Designing a nanobody against an archaeal MoaD/ThiS family protein

The target, from a Candidatus Bathyarchaeota archaeon: MLRVKVVLFGHLREAVGCKELEIENLNITQVNDVIDFLKNKFPNFKEILGKLAPGEAIAILVNNKVALKNAELKNGDEVVLIPPISGG

The starting nanobody: QVQLQESGGGLVQAGGSLRLSCAASGQTSSIAAMGWFRQAPGKEREFVALIWRRSGTAYYADSVQGRFTISRDNAETTVYLQMNSLKPEDTAVYYCAALAYKGAGSSDLLAYWGQGTQVTVSS

Modelled complex:
Amino acid sequence: MLRVKVVLFGHLREAVGCKELEIENLNITQVNDVIDFLKNKFPNFKEILGKLAPGEAIAILVNNKVALKNAELKNGDEVVLIPPISGG
Amino acid sequence: QVQLQESGGGLVQAGGSLRLSCAASGQTSSIAAMGWFRQAPGKEREFVALIWRRSGTAYYADSVQGRFTISRDNAETTVYLQMNSLKPEDTAVYYCAALAYKGAGSSDLLAYWGQGTQVTVSS
Repeated sequence: MLRVKVVLFGHLREAVGCKELEIENLNITQVNDVIDFLKNKFPNFKEILGKLAPGEAIAILVNNKVALKNAELKNGDEVVLIPPISGG
Repeated sequence: QVQLQESGGGLVQAGGSLRLSCAASGQTSSIAAMGWFRQAPGKEREFVALIWRRSGTAYYADSVQGRFTISRDNAETTVYLQMNSLKPEDTAVYYCAALAYKGAGSSDLLAYWGQGTQVTVSS
């Protein structure tokens, strides 16, 4: 079972209700799985991602290194999500 | 390809200020965001600040919020980190980062890194 810490910035904090959370799940192996987990659990998180324009990205850090959505995760990894959108 | 060149590091007393610069060259039109990370001796690299090119939205690590300001020039190829109220714990090698789109229409970002500039804050 993989345990991952997720750190959120901007409006993602409000969408999830916290600055950071820990996810422990058998089916998490990549950053994509973390994002899908959050989308399924938090409707406002899903809405924010759905409003991104084509070609817009969320910046992803794994252990403070920039990562792709298909980056493989290990137990104890930290995933940081930084949205491109300011309020407005 | 994107190349990054940092400058502005140095030695400063606690309470003082420094301004770091990072100039991007190469295929800079693909840059979505630029930022700063730092690595203190014996510690892991940590996020400091990031500014998005299109929106101008800036984000900061909690440890520097209110003391550091990230900004960019009008051409959006140079970023600055204004570091005020410096503390000994801000001592680190500061790395510039550029997050560039992998390709046209892609939402994937690839990172380019500078070689780092040393900041030393004495008490």

Numbering runs sequentially along each chain, without an antibody scheme. Residues belong to the binder unless marked as the target's. Every structure and binding effect described here is a computational prediction, not a measurement.

The site includes target strand residues F9, A59, L61 and I82, and the target loops around G55, V66 and P84. At the start, framework F37 and F47 lie against the strands, CDR2 covers target I82 to P84, and CDR3 reaches target G55, A57 and V66 to K69. Each design is made from the running best and compared with it.

Does predicted binding rise after L50->V, Y59->R, Y101->R and L109->V?

Prediction: No, it falls sharply, and no reliable bound structure emerges. In CDR2, L50 starts against target I82 and Y59 against target F9, G10, I82 and P83. In CDR3, Y101 meets target G55, and L109 target A57 and A59. Shorter leucine replacements and added charges may suit this largely nonpolar surface poorly, but their effects cannot be separated.

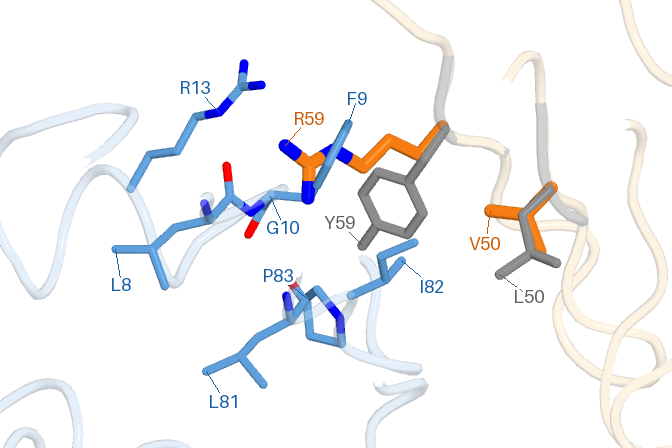
Y59->R and L50->V, laid onto the earlier pose near target F9, I82 and P83, with old side chains gray, new ones orange and target residues blue. Dashes in these pictures mark polar contacts in a single prediction; the text follows the consensus of the predictions, so the two can differ.

How do S55->A, Y59->F and D108->S affect the computed favourability of binding?

Prediction: It goes down. F59 keeps the tyrosine's packing but loses its hydrogen bond to the target P83 backbone, and A55 loses the serine's bond to the target P84 backbone. S108 only grazes target L68, where the aspartate packs. Removing two hydroxyls that pair with backbone plausibly contributes.

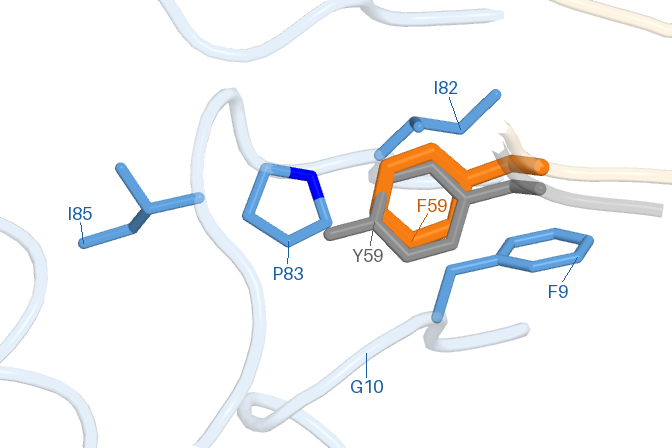
Y59->F beside target F9, G10, I82 and P83.

True or false: Y101->D, L109->R and L110->M strengthen predicted binding.

Prediction: False; binding gets weaker. D101 gives up the tyrosine's contact with target G55, and M110 the leucine's faint touch on target L68. R109 hydrogen-bonds to the backbone of target G55 and A57 but leaves target A59, while L50 comes off target I82. The new bonds apparently do not repay the lost packing.

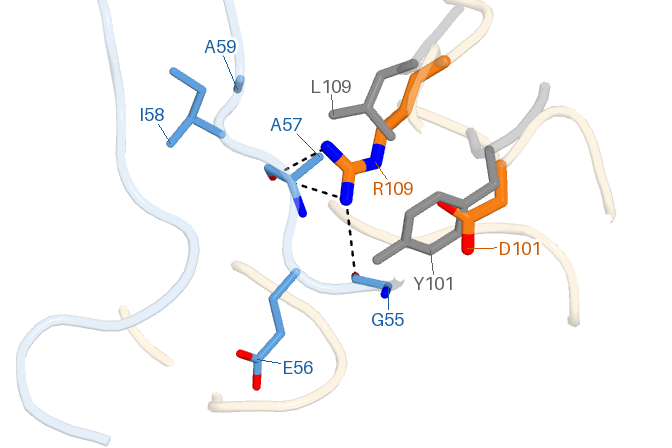
L109->R and Y101->D near target G55 to A59.

Determine whether predicted binding rises after S55->Q.

Prediction: Yes, it rises. This CDR2 serine hydrogen-bonds to the target P84 backbone. The longer glutamine instead packs on that proline and hydrogen-bonds to target E56, and bridging the two loops probably explains the gain. This design becomes the running best.

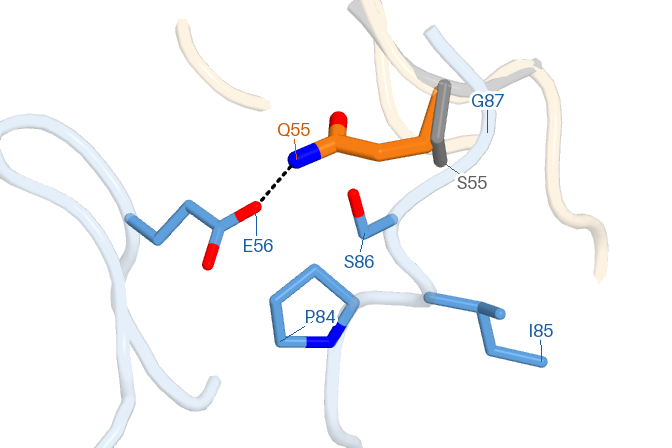
S55->Q between target E56 and P84.

How does W52->F affect the computed favourability of binding?

Prediction: It is essentially unaffected, so the running best keeps W52. The tryptophan packs on target I58, A59, P83 and P84 and hydrogen-bonds to the target P83 backbone. Phenylalanine cannot make that bond and leaves the first two residues, but it keeps both prolines and adds target I82, apparently an even trade.

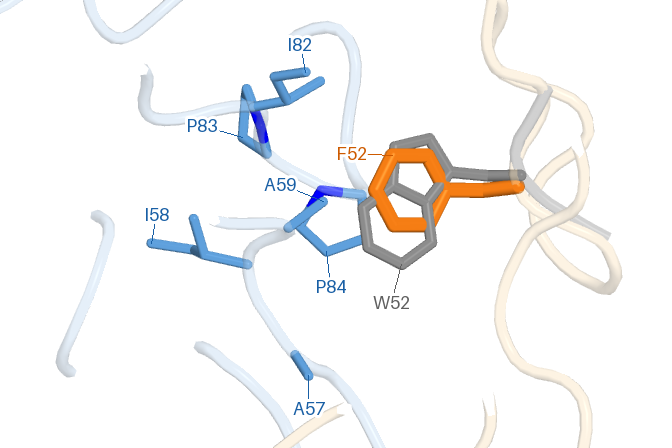
W52->F among target I58, A59, I82, P83 and P84.

True or false: W52->F, R54->K, Q55->S and S107->D strengthen predicted binding.

Prediction: True, binding improves. F52 again covers target I82 to P84, S55 regains its bond to the target P84 backbone, and K54, like the arginine, only brushes the target. In CDR3, D107 turns a hydrogen bond with target K69 into a salt bridge, and D108 gains packing and a backbone hydrogen bond there. The charge pairing is a likely contributor, though it is not tested alone. All four edits enter the running best.

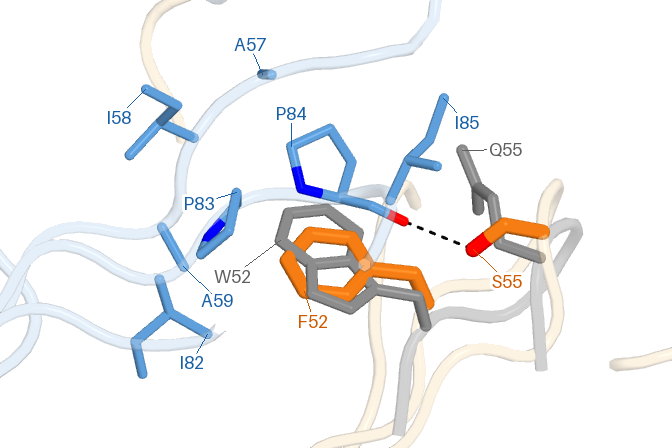
W52->F and Q55->S near target A59 and I82 to I85.

Does predicted binding rise after T57->M, L99->I and D108->T?

Prediction: No, it falls sharply. M57 packs on target I85 and S86, which the threonine only skims, and I99 adds target A59 to the leucine's contact with target V66. However, T108 loses hold of target L68 and K69, the D107 salt bridge breaks, and L109 and L110 lose packing. Loosening this part of CDR3 seems to outweigh the additions.

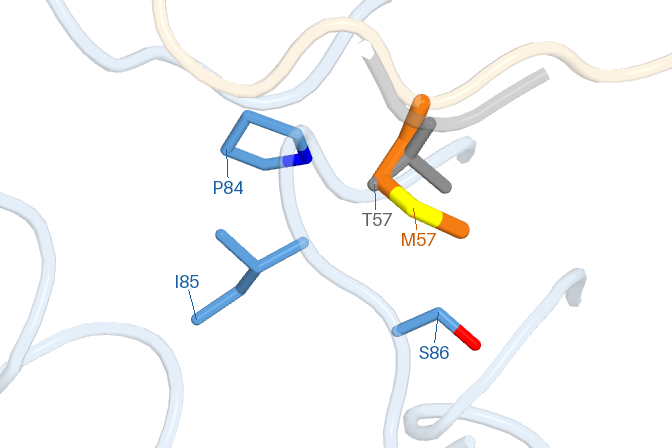
T57->M beside target P84, I85 and S86.

How do S29->F, A32->Q and T57->Q affect the computed favourability of binding?

Prediction: It hardly moves, and the running best stands. In CDR1, position 29 stays clear of the target, and Q32 just reaches target G55, where the alanine has no lasting contact. Q57 firms up a faint touch on target S86. These peripheral contacts seem to add little.

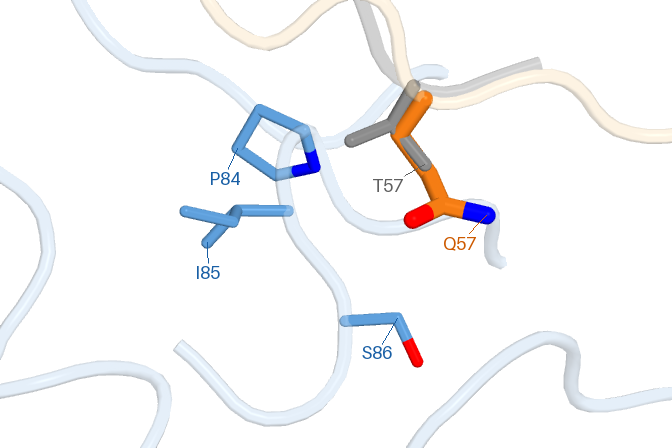
T57->Q beside target P84, I85 and S86.

True or false: F52->Y, T57->L, Y59->V and Y101->F strengthen predicted binding.

Prediction: False; binding gets much weaker. Y52 adds hydrogen bonds to the backbone of target A59 and I82, and L57 packs on target P84 to S86. But V59 loses target P83 entirely, F101 loses the bond to target G55, L50 leaves target I82, and F47 loses its backbone hydrogen bond to target N64. Disturbing the centre may cost more than the new contacts supply.

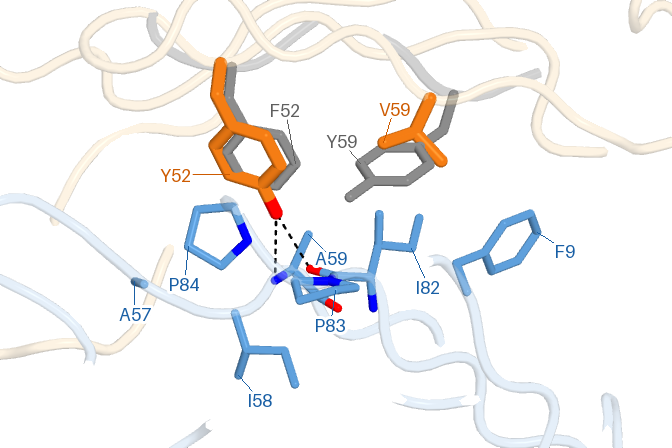
F52->Y and Y59->V near target F9, A59, I82 and P83.

Determine whether predicted binding rises after Y101->P.

Prediction: No, it stays about flat, and the edit is not kept. The tyrosine packs on target G55 and hydrogen-bonds to its backbone, while proline makes no lasting contact. Either the tyrosine contributes little or a stiffer CDR3 offsets its loss.

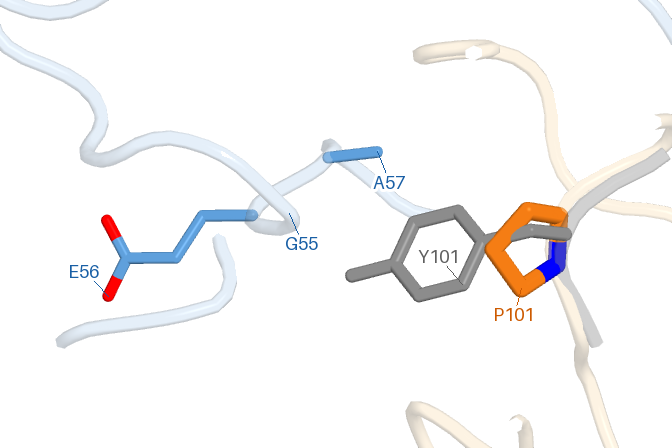
Y101->P near target G55, E56 and A57.

How does L50->F affect the computed favourability of binding?

Prediction: It goes down steeply. The ring keeps the leucine's contact with target I82 and adds target A59, yet F47 loses its bond to target N64 and D108 lets go of target K69. Such distant losses from one edit suggest that the extra bulk shifts the whole binder.

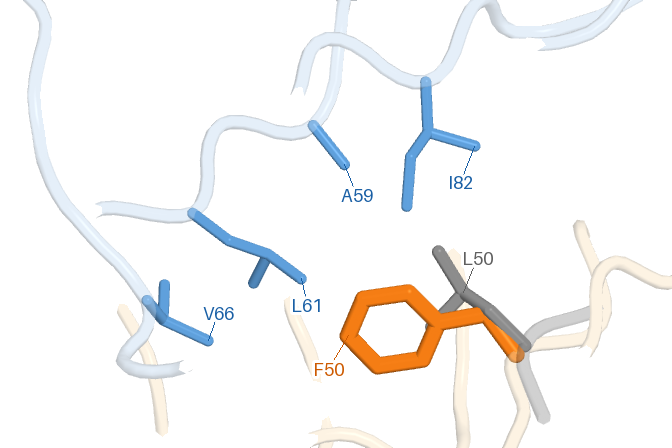
L50->F among target A59, L61, V66 and I82.

True or false: F52->W, K54->R and L110->E strengthen predicted binding.

Prediction: False; binding gets weaker. W52 recovers its bond to the target P83 backbone, R54 loses the lysine's faint contacts, and E110 loses the leucine's packing on target L68. Since the two rings perform alike in the earlier single swap, the other edits are likelier causes; a carboxylate is a poor partner for leucine.

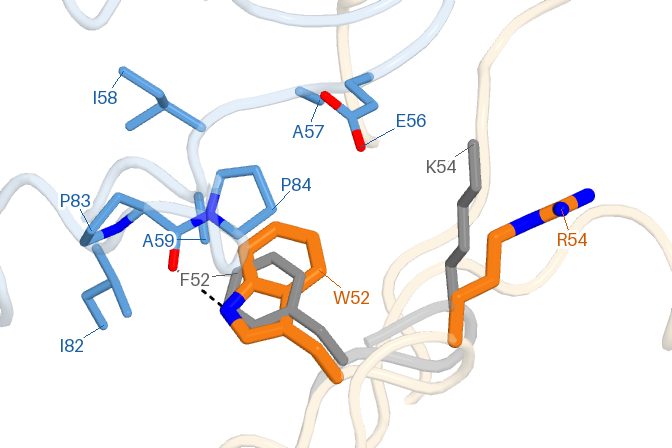
F52->W and K54->R near target E56, A59, P83 and P84.

Does predicted binding rise after S29->F, A32->Q and Y101->P?

Prediction: Yes, it rises. F29 and P101 make no lasting contact, but Q32 now packs on target G55 and hydrogen-bonds to the backbone of target G55 and A57. K54 also settles on target E56, though L109 and L110 lose some packing. Each edit has appeared in a neutral design, so the gain looks cooperative: removing the tyrosine may give the glutamine room. All three enter the running best.

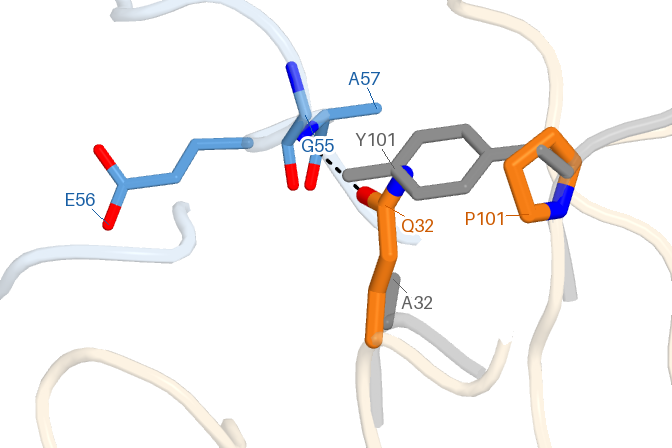
A32->Q and Y101->P near target G55, E56 and A57.

How do L50->F, F52->E, D107->G and D108->W affect the computed favourability of binding?

Prediction: It drops steeply, leaving no dependable bound structure. The old residues pack on target I82 to P84 and hold target L68 and K69. F50 is already costly alone, E52 brings charge to a nonpolar patch, and both aspartates that meet target K69 are gone, so several causes are plausible.

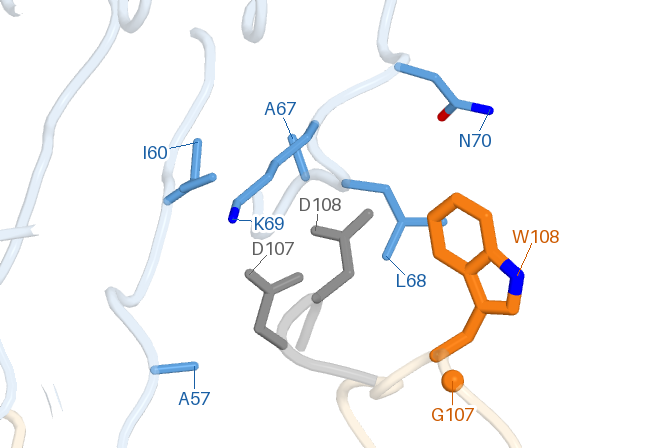
D108->W and D107->G, laid onto the earlier pose near target L68 and K69.

True or false: A104->P strengthens predicted binding.

Prediction: False; binding is essentially unchanged, and the edit is not kept. Neither side chain at this CDR3 position holds on to the target. F47 loses its backbone bond to target N64, so that loss need not be costly in itself.

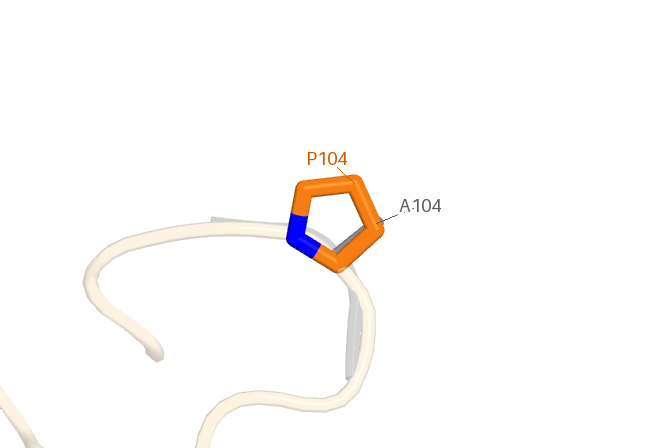
A104->P, with no target residue close enough to draw.

Determine whether predicted binding rises after F52->W, S55->T, D108->G and L110->F.

Prediction: No, it falls. W52 regains its wider contacts, but T55 loses the serine's bond to target P84, G108 only skims target L68 and K69, and F110 stays as marginal as the leucine. The D107 salt bridge goes, as does packing by Q32 and K54. New bonds from the CDR3 backbone to target K69 apparently fail to compensate.

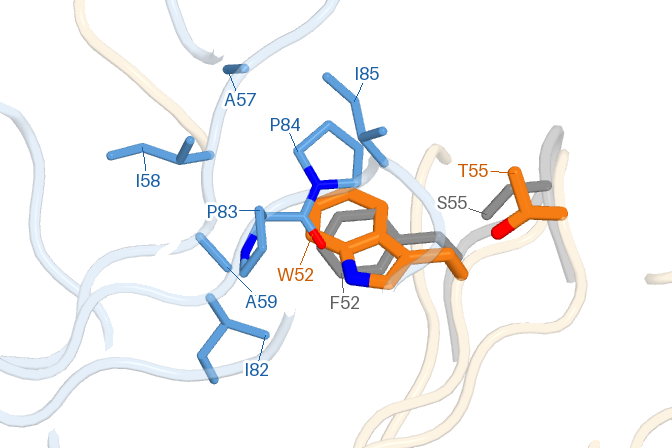
F52->W and S55->T near target I58, A59, P83 and P84.

How do Y59->Q, D108->S, L109->W and A111->M affect the computed favourability of binding?

Prediction: It goes down sharply, and the binder finds no convincing placement. The edits remove the ring covering target F9, I82 and P83 and the aspartate holding target L68 and K69. They also enlarge the side chains facing target A57 and V66. Lost anchors and crowding could both contribute.

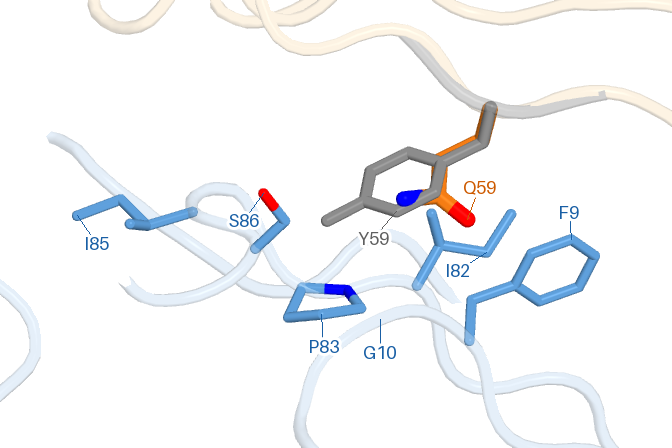
Y59->Q, laid onto the earlier pose near target F9, I82 and P83.

True or false: F52->I, K54->G, L109->W and A111->V strengthen predicted binding.

Prediction: False; binding gets much weaker, with no trustworthy complex. I52 removes the ring on target P83 and P84, and G54 the side chain that reaches target P54 and E56. Positions 109 and 111 again grow opposite target A57 and V66, where space may be limited, but no single edit can be blamed.

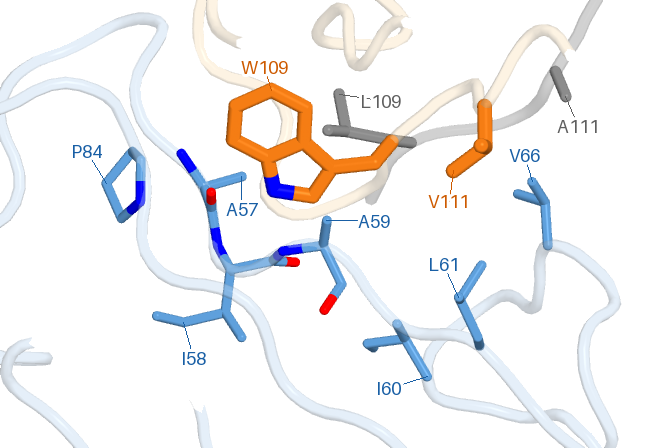
L109->W and A111->V near target A57, A59 and V66.

Does predicted binding rise after D107->G, D108->Q and L110->D?

Prediction: No, it falls sharply. Q108 preserves the aspartate's contacts and D110 packs on target L68, which the leucine only brushes. G107, however, offers target K69 just a backbone hydrogen bond in place of the salt bridge, and Q32, F47 and K54 each lose a contact. Removing both negative charges beside that lysine may matter, although the contacts do not fully explain so large a drop.

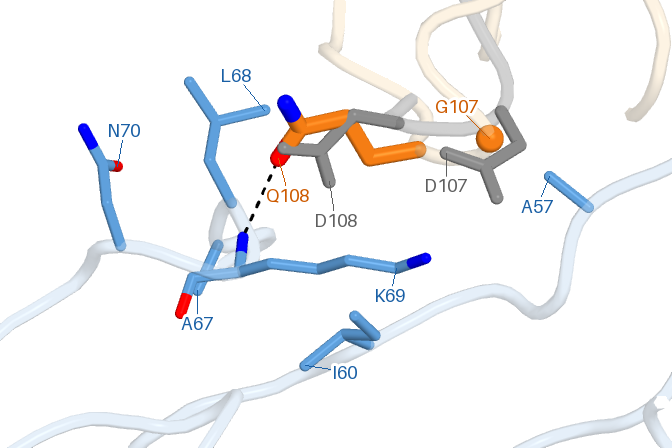
D108->Q and D107->G near target L68 and K69.

The overall best design carries S29->F, A32->Q, W52->F, R54->K, Y101->P and S107->D. It has a confidently modelled interface and is predicted to bind far better than the start.

Its sequence: QVQLQESGGGLVQAGGSLRLSCAASGQTFSIQAMGWFRQAPGKEREFVALIFRKSGTAYYADSVQGRFTISRDNAETTVYLQMNSLKPEDTAVYYCAALAPKGAGSDDLLAYWGQGTQVTVSS

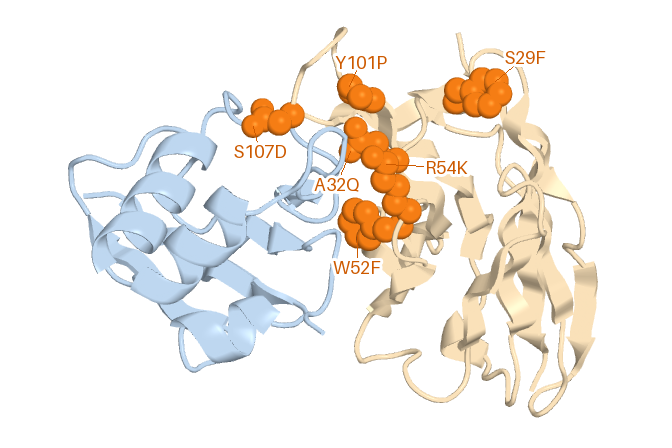
The final complex, with the target pale blue, the binder pale orange and side chains that differ from the start as orange spheres.

What does this target want from a binder? The predictions favour a close-fitting hydrophobic centre: F37 and F47 against target L61 and its neighbours, leucine at 50, phenylalanine or tryptophan at 52 over target P83 and P84, and tyrosine at 59, which both packs and hydrogen-bonds to backbone. L99 and A111 meet target V66, and L109 meets target A57.

Around that centre, they favour polar partners: aspartates at 107 and 108 for target K69, serine or glutamine at 55 by target P84, and lysine at 54 by target E56. Glutamine at 32, combined with proline at 101, reaches the backbone of target G55 and A57.

The clearest thing to avoid is phenylalanine's bulk at 50. Every design that replaces Y59, D108, L109 or L110 is also predicted to bind less well, though always alongside other edits. Extra packing from position 57 brings no computed gain in the combinations tried, and a new contact seems worthwhile only when the existing anchors hold.